# Mutating a nanobody against a bacterial carrier domain

An arginine on a helix near the end of the target's chain stands out at this site, offering both a positive charge and a long aliphatic stem. Around it lie lysines, small polar residues and hydrophobic side chains such as phenylalanine and leucine. The target was a bacterial carrier domain-containing protein, possibly just one domain of it, and the binder was a 118-residue nanobody.

Target sequence: MGDIKEQVTAYLQQSINNGKVFTDTDDIFELGIVNSLFAMQLITFMEKKFSLTVENEDLEISNFNTLNNITSFIQRKLKERVTA

Starting nanobody: EVQLQASGGGLVQPGGSLRLSCAASGISLSDYVMSWYRQAPGKQREVVATITDADVAVYQDSVEGRFTISRDMAKNTVYLQMNSLKPEDTAVYFCNAESVEDPSVEYWGQGTQVTVSS

Predicted complex (target, then binder):
Amino acid sequence: MGDIKEQVTAYLQQSINNGKVFTDTDDIFELGIVNSLFAMQLITFMEKKFSLTVENEDLEISNFNTLNNITSFIQRKLKERVTA
Amino acid sequence: EVQLQASGGGLVQPGGSLRLSCAASGISLSDYVMSWYRQAPGKQREVVATITDADVAVYQDSVEGRFTISRDMAKNTVYLQMNSLKPEDTAVYFCNAESVEDPSVEYWGQGTQVTVSS
Repeated sequence: MGDIKEQVTAYLQQSINNGKVFTDTDDIFELGIVNSLFAMQLITFMEKKFSLTVENEDLEISNFNTLNNITSFIQRKLKERVTA
Repeated sequence: EVQLQASGGGLVQPGGSLRLSCAASGISLSDYVMSWYRQAPGKQREVVATITDADVAVYQDSVEGRFTISRDMAKNTVYLQMNSLKPEDTAVYFCNAESVEDPSVEYWGQGTQVTVSS
């Protein structure tokens, strides 16, 4: 499990590449660190990297607006693979 | 031909441990999501643990902290380390491979019986 947060952190740092700094709880859209086109890129990254499917019902900004929320979303979607 | 060979089952006492192995041939584990399922008599088959092609593991609540799924890429083998076994873990265990590129493509191994009884 250990490195979902590390993998998401690496992706965000690589993708942002403008020297801006953010914490685990910073809203990266509200702070202007990323834009709305990035949300599509983030979804693609998550689906490919973690072999999960993002459904229309999942498309709420609160799932993706902070590092912690992104990590929790991924953990929840992966957990659904093992829930009867 | 793709084959998944599950082994390592047996009879153990409560609190005991077993390690299941699933040796794969005809596929590379790097292209598949690997899972262990179990089915007890009269019950529906249920997923116990899954490991993604990115080495991220997830577990059913009833086994989390007791079971560990892992991969050995050199041996093309998936393992399930089962510790602190309980009578409720008694079931036939199956390994499953699901293609990352086409999830409708999946393969099943033969079952291996795990029995936890005093």

All structures and changes in binding described here were predicted by computation, and none was measured. Numbering runs sequentially along each chain rather than following an antibody scheme. Mutations were always in the nanobody, and each variant was built on and compared with the incumbent, the best design up to that point.

## Asp53Pro and Val100Thr

Combining Asp53Pro in CDR2 with Val100Thr in CDR3 was predicted to improve binding greatly. The starting nanobody could not be placed reliably on the target, whereas this variant could, although Pro53 and Thr100 only grazed target Ser51. Such light contacts did not explain the gain. Proline may have stiffened CDR2 in a useful shape, but neither mutation was tested alone. Both were carried forward.

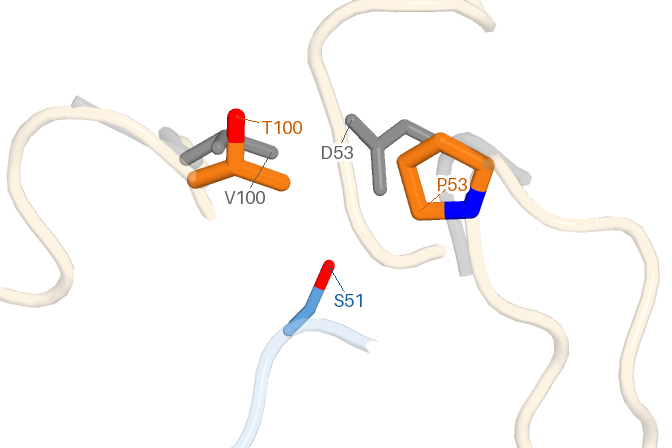
Asp53Pro and Val100Thr near target Ser51, with old side chains gray, new ones orange and target residues blue. These views use one predicted model apiece and draw its polar contacts as dashes; some don't hold up in repeat predictions, and the text doesn't count them.

## Val33Gln and Ala54Glu

With Val33Gln in CDR1 and Ala54Glu in CDR2, the variant ranked far lower. Val33 had rested against target Arg81, while Ala54 had nestled against target Lys49 and Phe50 and hydrogen-bonded through its backbone to Gln7. The variant had no dependable binding pose. Longer polar side chains may have fitted these close contacts poorly, though either could have been responsible.

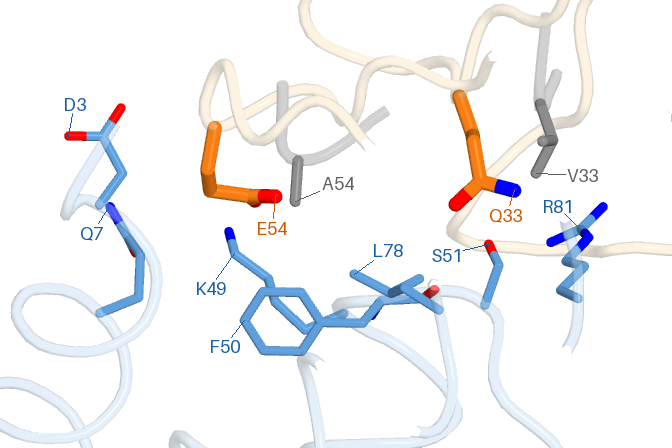
Val33Gln and Ala54Glu with target Gln7, Lys49, Phe50, Arg81 and neighbors.

## Val58Ala and Ser99Leu

Val58Ala in CDR2 plus Ser99Leu in CDR3 made the nanobody less likely to bind, by the model. Val58 had touched target Leu78, Lys79 and Val82, and the smaller alanine no longer reached Lys79. Position 99 made no lasting contact as either residue. Nanobody Thr50 settled against target Arg81 and Val82, but that evidently did not compensate. Reduced packing at 58 was a plausible, unproven cause.

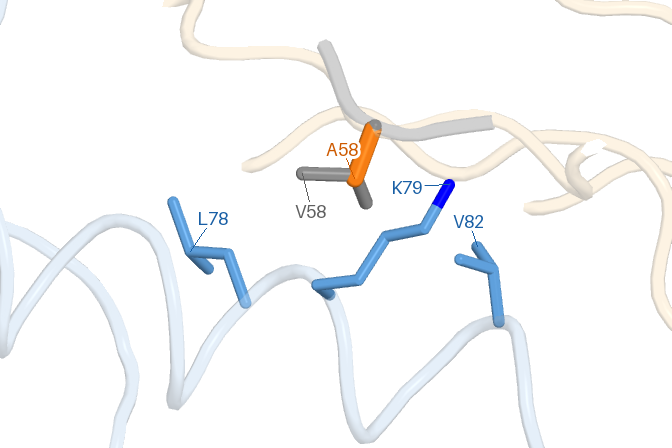
Val58Ala beside target Leu78, Lys79 and Val82.

## Thr50Val and Glu106Gln

The pairing of Thr50Val in CDR2 and Glu106Gln in CDR3 ranked higher. Thr50 had only brushed target Arg81 and Val82, whereas Val50 packed against both. Exchanging threonine's hydroxyl for a methyl preserves the branched shape and should suit a valine and an arginine stem. Residue 106 had no persistent target contact before or after, although an effect of removing its charge could not be excluded. This variant became the incumbent.

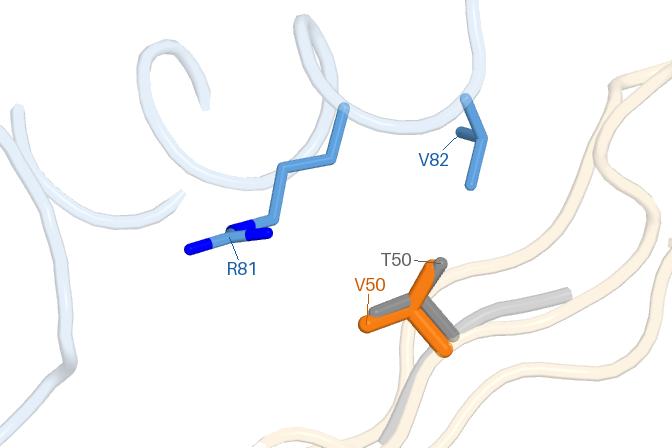
Thr50Val beside target Arg81 and Val82.

## Val33Asp and Ala54His

Predicted binding was severely impaired by Val33Asp together with Ala54His. Asp33 replaced valine's packing with a salt bridge to target Arg81 and a hydrogen bond to Ser51. His54 still touched target Lys49 but lacked alanine's Phe50 contact and backbone bond to Gln7. Nanobody Val50 also came away from target Arg81 and Val82, and Val56 from Leu78, suggesting that the new polar bonds were a poor trade for CDR2 packing.

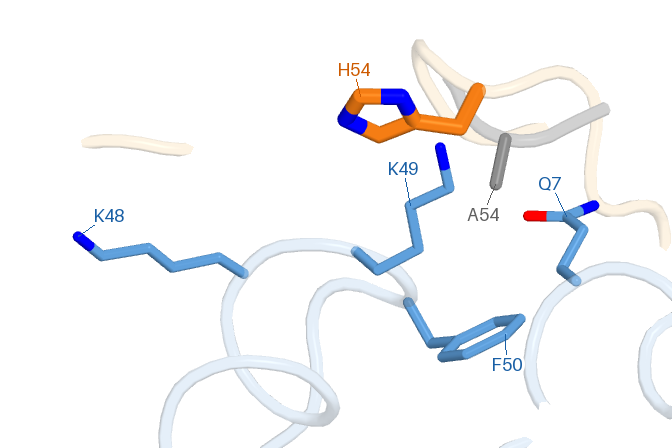
Ala54His with target Gln7, Lys48, Lys49 and Phe50.

## Val33Asp

On its own, Val33Asp also ranked far below the incumbent. The aspartate kept valine's contact with target Arg81, added a salt bridge to it and hydrogen-bonded to Ser51. Meanwhile, nanobody Val50 lost target Arg81, Ala54 lost Phe50, and Val56 lost Leu78. One CDR1 substitution was thus enough to loosen CDR2 in the model, despite attractive local chemistry.

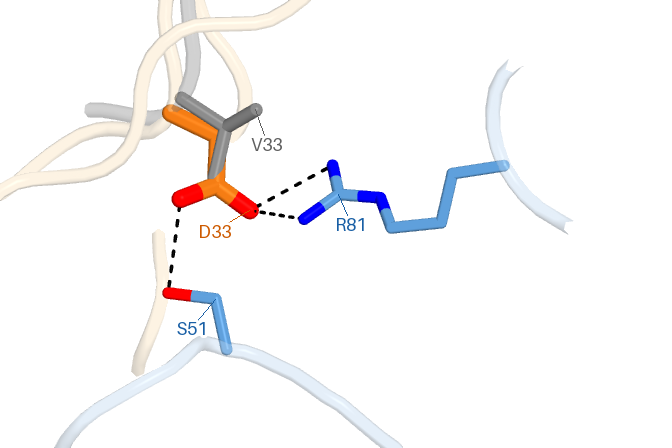
Val33Asp with target Ser51 and Arg81.

## Ala54Val and Val56Pro

The model judged a variant carrying Ala54Val and Val56Pro, both in CDR2, much less likely to bind. Ala54 had sat against target Gln7, Lys49 and Phe50, and Val56 had covered Gly2, Ile4, Phe50 and Leu78. No convincing pose remained. A branched side chain may have crowded position 54, or proline may have distorted the backbone at a well-packed spot.

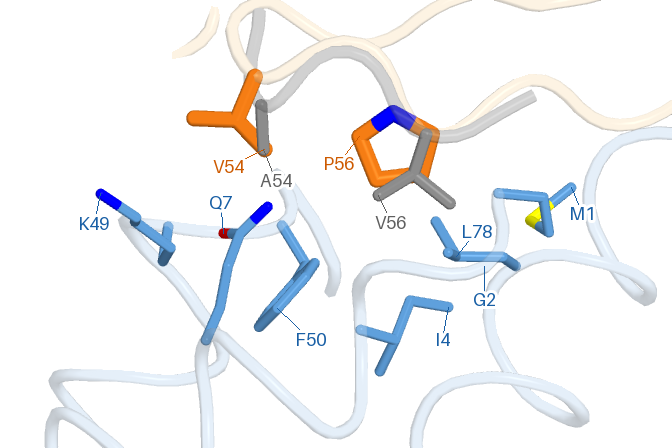
Ala54Val and Val56Pro among target Gly2, Ile4, Gln7, Lys49, Phe50, Leu78 and neighbors.

## Asp55Glu and Tyr59Gly

Asp55Glu with Tyr59Gly, again both in CDR2, dropped far down the ranking. Asp55 had merely skimmed target Met1 and Gly2, while Tyr59 had formed a backbone hydrogen bond to Lys79. The variant could not be docked with confidence. Glycine can make the same backbone bond, so if position 59 was responsible, the tyrosine side chain may have been holding that stretch in place.

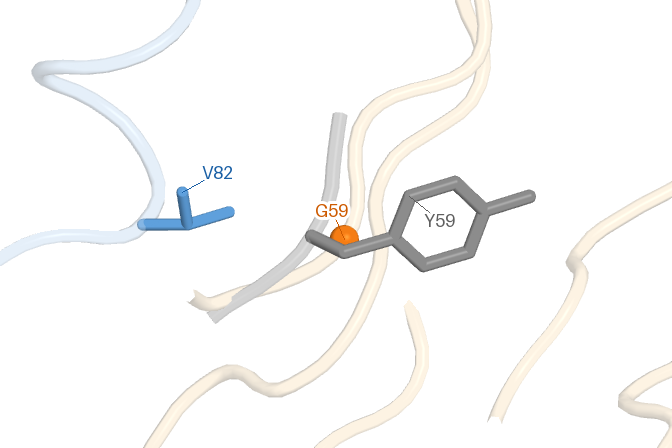
Tyr59Gly near target Val82, with the variant laid onto the earlier design's pose.

## Thr52Val and Pro53Lys

Introducing Thr52Val and Pro53Lys in CDR2 left predicted binding essentially unchanged. Val52 turned threonine's faint contacts with target Phe50, Ser51 and Leu78 into real packing. Lys53 grazed target Ser51, as proline had, along with Lys48 and Lys49, and nanobody Ala54 gained a backbone-to-backbone hydrogen bond with Lys49. Placing a lysine beside two others may have cancelled the benefit. The incumbent stayed.

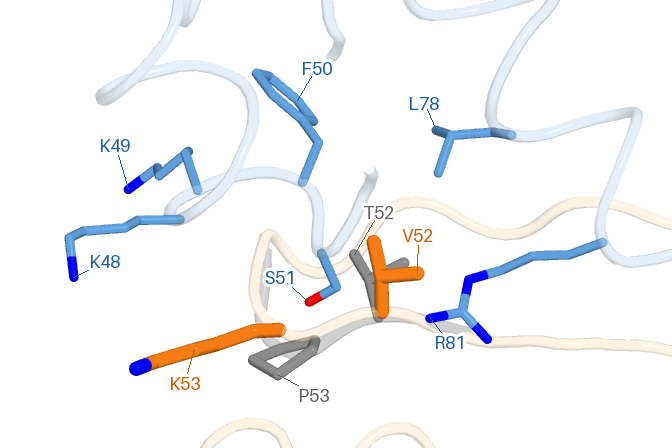
Thr52Val and Pro53Lys with target Lys48, Lys49, Phe50, Ser51, Leu78 and Arg81.

## Glu98Arg

The CDR3 charge reversal Glu98Arg was predicted to impair binding heavily. Glu98 had formed a salt bridge with target Arg81, and the variant had no trustworthy pose. The likely reason was that an attractive pair had been replaced by two positive charges facing each other.

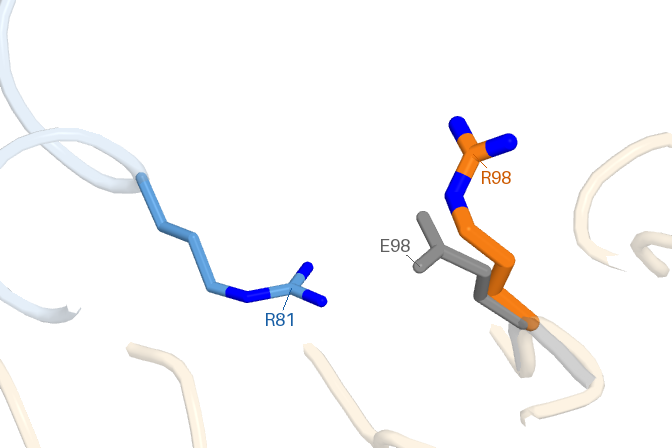
Glu98Arg and target Arg81, with the variant superimposed on the earlier design's pose.

## Pro53Phe and Tyr59Arg

A nanobody with Pro53Phe and Tyr59Arg was far less likely to bind, by the model. Pro53 had lightly touched target Ser51 and the Tyr59 backbone had bonded to Lys79, but the variant's placement was too uncertain to assign contacts. Losing proline's rigidity, losing tyrosine's support or bringing positive charge near target Lys79 could each have contributed.

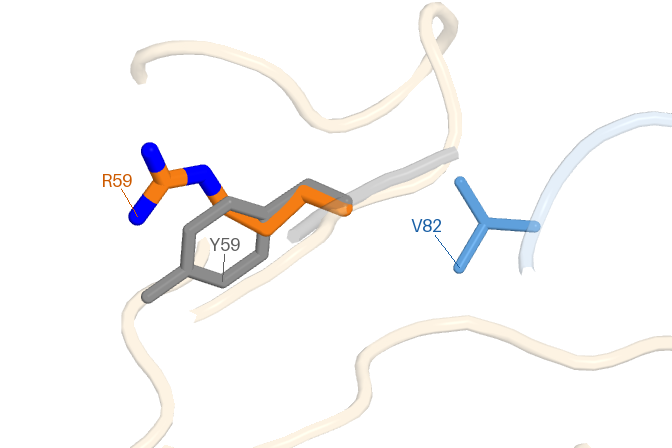
Tyr59Arg near target Val82, with the variant overlaid on the earlier design's pose.

## Thr52Asn

Thr52Asn alone ranked much lower. Threonine had made only marginal contact with target Phe50, Ser51 and Leu78, yet asparagine left the model without a reliable pose. A more polar side chain lacking threonine's beta branch probably suited this largely hydrophobic spot poorly.

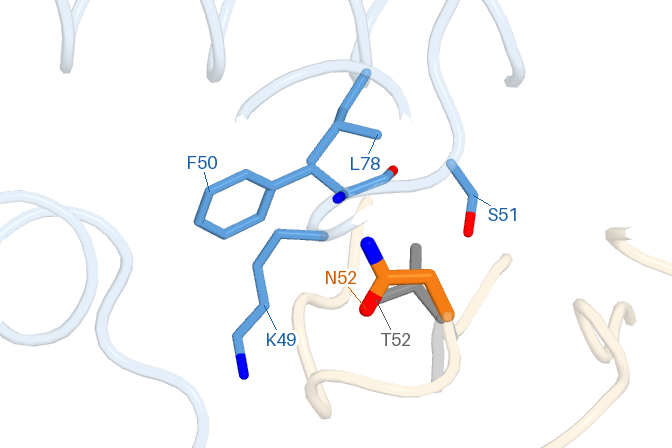
Thr52Asn with target Lys49, Phe50, Ser51 and Leu78, the variant laid onto the earlier design's pose.

## Tyr59Val and Glu98Asp

Together, Tyr59Val and Glu98Asp were predicted to impair binding sharply. The original residues had supplied the backbone bond to target Lys79 and the salt bridge to Arg81, and no credible pose survived their replacement. Aspartate keeps the charge but is one carbon shorter, so it may have fallen short of Arg81. Loss of the tyrosine ring was also a possible cause.

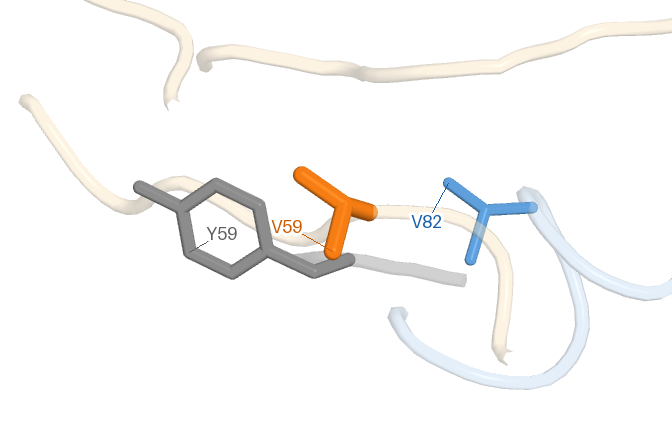
Tyr59Val near target Val82.

## Thr52Val

Without Pro53Lys alongside it, Thr52Val was predicted to improve binding. Where threonine had just brushed target Phe50, Ser51 and Leu78, valine packed against Phe50 and Ser51. Together with the asparagine result, this pointed to a preference for a compact nonpolar side chain at 52. It also suggested that Lys53 had masked the gain earlier. This variant took over as the incumbent.

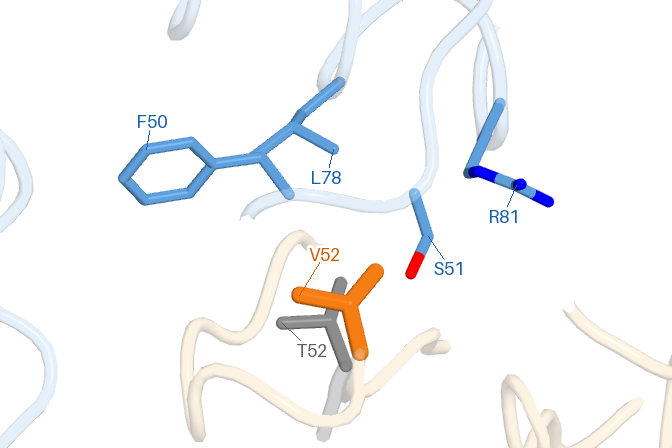
Thr52Val with target Phe50, Ser51, Leu78 and Arg81.

## Val33Trp and Ala54Thr

Val33Trp combined with Ala54Thr ranked far lower. Val33 had leaned on target Arg81, and Ala54 had fitted against Lys49 and Phe50 while bonding to Gln7. The model found no secure pose for the variant. Both replacements added bulk, so crowding was a reasonable inference, though it could not be pinned on either position.

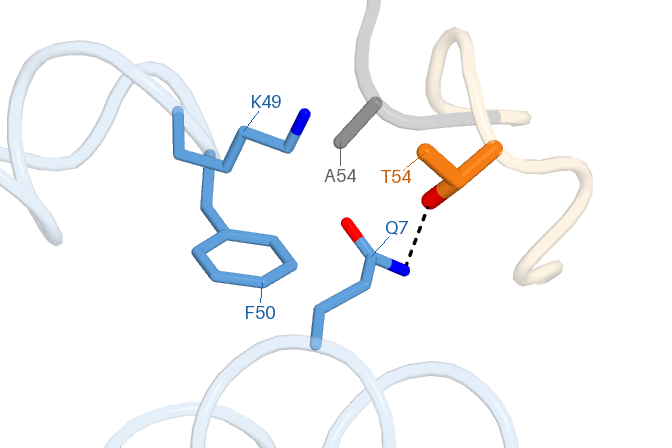
Ala54Thr with target Gln7, Lys49 and Phe50.

## Val33Asp on the Val52 background

Retested with Val52 present, Val33Asp made the nanobody less likely to bind, by the model, though the penalty was milder than before. Asp33 again formed a salt bridge to target Arg81 and a hydrogen bond to Ser51, this time giving up valine's packing against Arg81. The cost of stripping water from a carboxylate may have outweighed those new bonds.

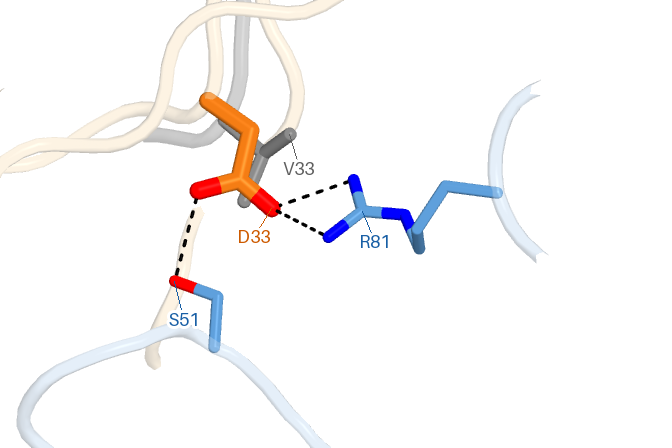
Val33Asp on the Val52 background, with target Ser51 and Arg81.

## Pro53Lys and Glu98Asp

Pro53Lys paired with Glu98Asp fell far below the incumbent in the ranking. Lys53 grazed target Lys49 as well as the Ser51 that proline had touched. Asp98 held no stable target contact, so the salt bridge to Arg81 was gone. That supported the idea that glutamate's reach mattered, although Lys53 may have shared the blame.

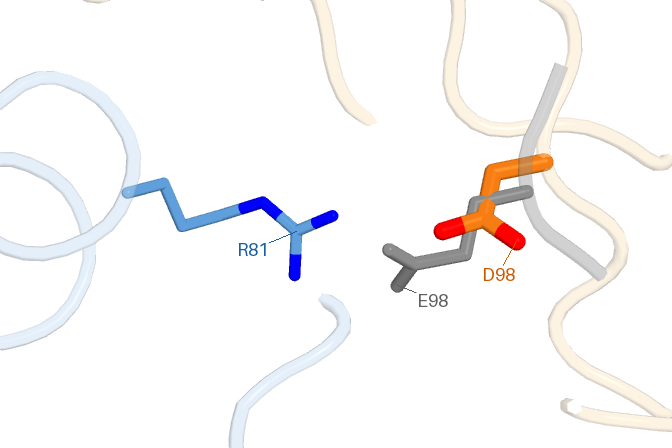
Glu98Asp and target Arg81.

## The overall best design

The best design came from the Thr52Val single mutation and carried Thr50Val, Thr52Val, Asp53Pro, Val100Thr and Glu106Gln relative to the start. It ranked far higher than the starting nanobody, and its predicted interface was moderately confident.

Final nanobody: EVQLQASGGGLVQPGGSLRLSCAASGISLSDYVMSWYRQAPGKQREVVAVIVPADVAVYQDSVEGRFTISRDMAKNTVYLQMNSLKPEDTAVYFCNAESTEDPSVQYWGQGTQVTVSS

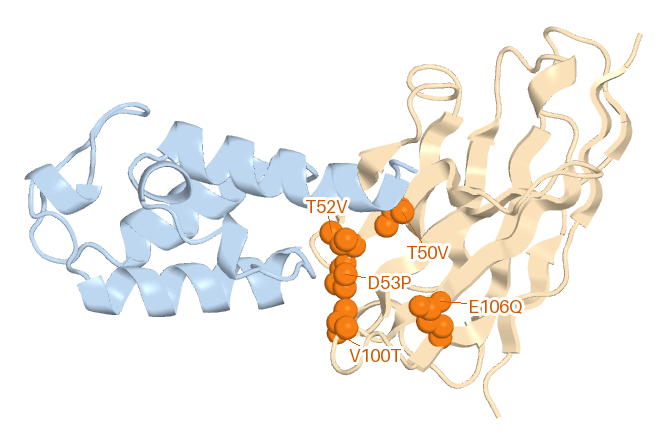
The whole final complex, with the target pale blue, the nanobody pale orange and side chains that differ from the start as orange spheres.

## What this target wants from a binder

The predictions favored compact hydrophobic side chains, mostly in CDR2. Nanobody Val50 covered target Arg81 and Val82, Val52 met Phe50 and Ser51, Val56 spanned Gly2, Ile4, Phe50 and Leu78, and Val58 lay against Leu78 and Val82. Val33 in CDR1 and framework Val47 extended this surface onto target Arg81 and Val82, respectively.

Polar contacts complemented that packing. Glu98 appeared to need both its charge and its length to pair with target Arg81. Framework Asp61 and Glu64 formed salt bridges with target Lys79, though neither was varied. The backbones of Ala54 and Tyr59 bonded to target Gln7 and Lys79, respectively. The predictions favored keeping alanine at 54, tyrosine at 59 and proline at 53, with the caveat that those positions were only ever changed in pairs.

The clearest things to avoid, by the model, were aspartate at 33, asparagine at 52 and arginine at 98. More tentatively, the predictions also disfavored anything larger than alanine at 54, proline at 56 and a smaller side chain at 58. An added salt bridge at 33 never made up for replacing the valine there.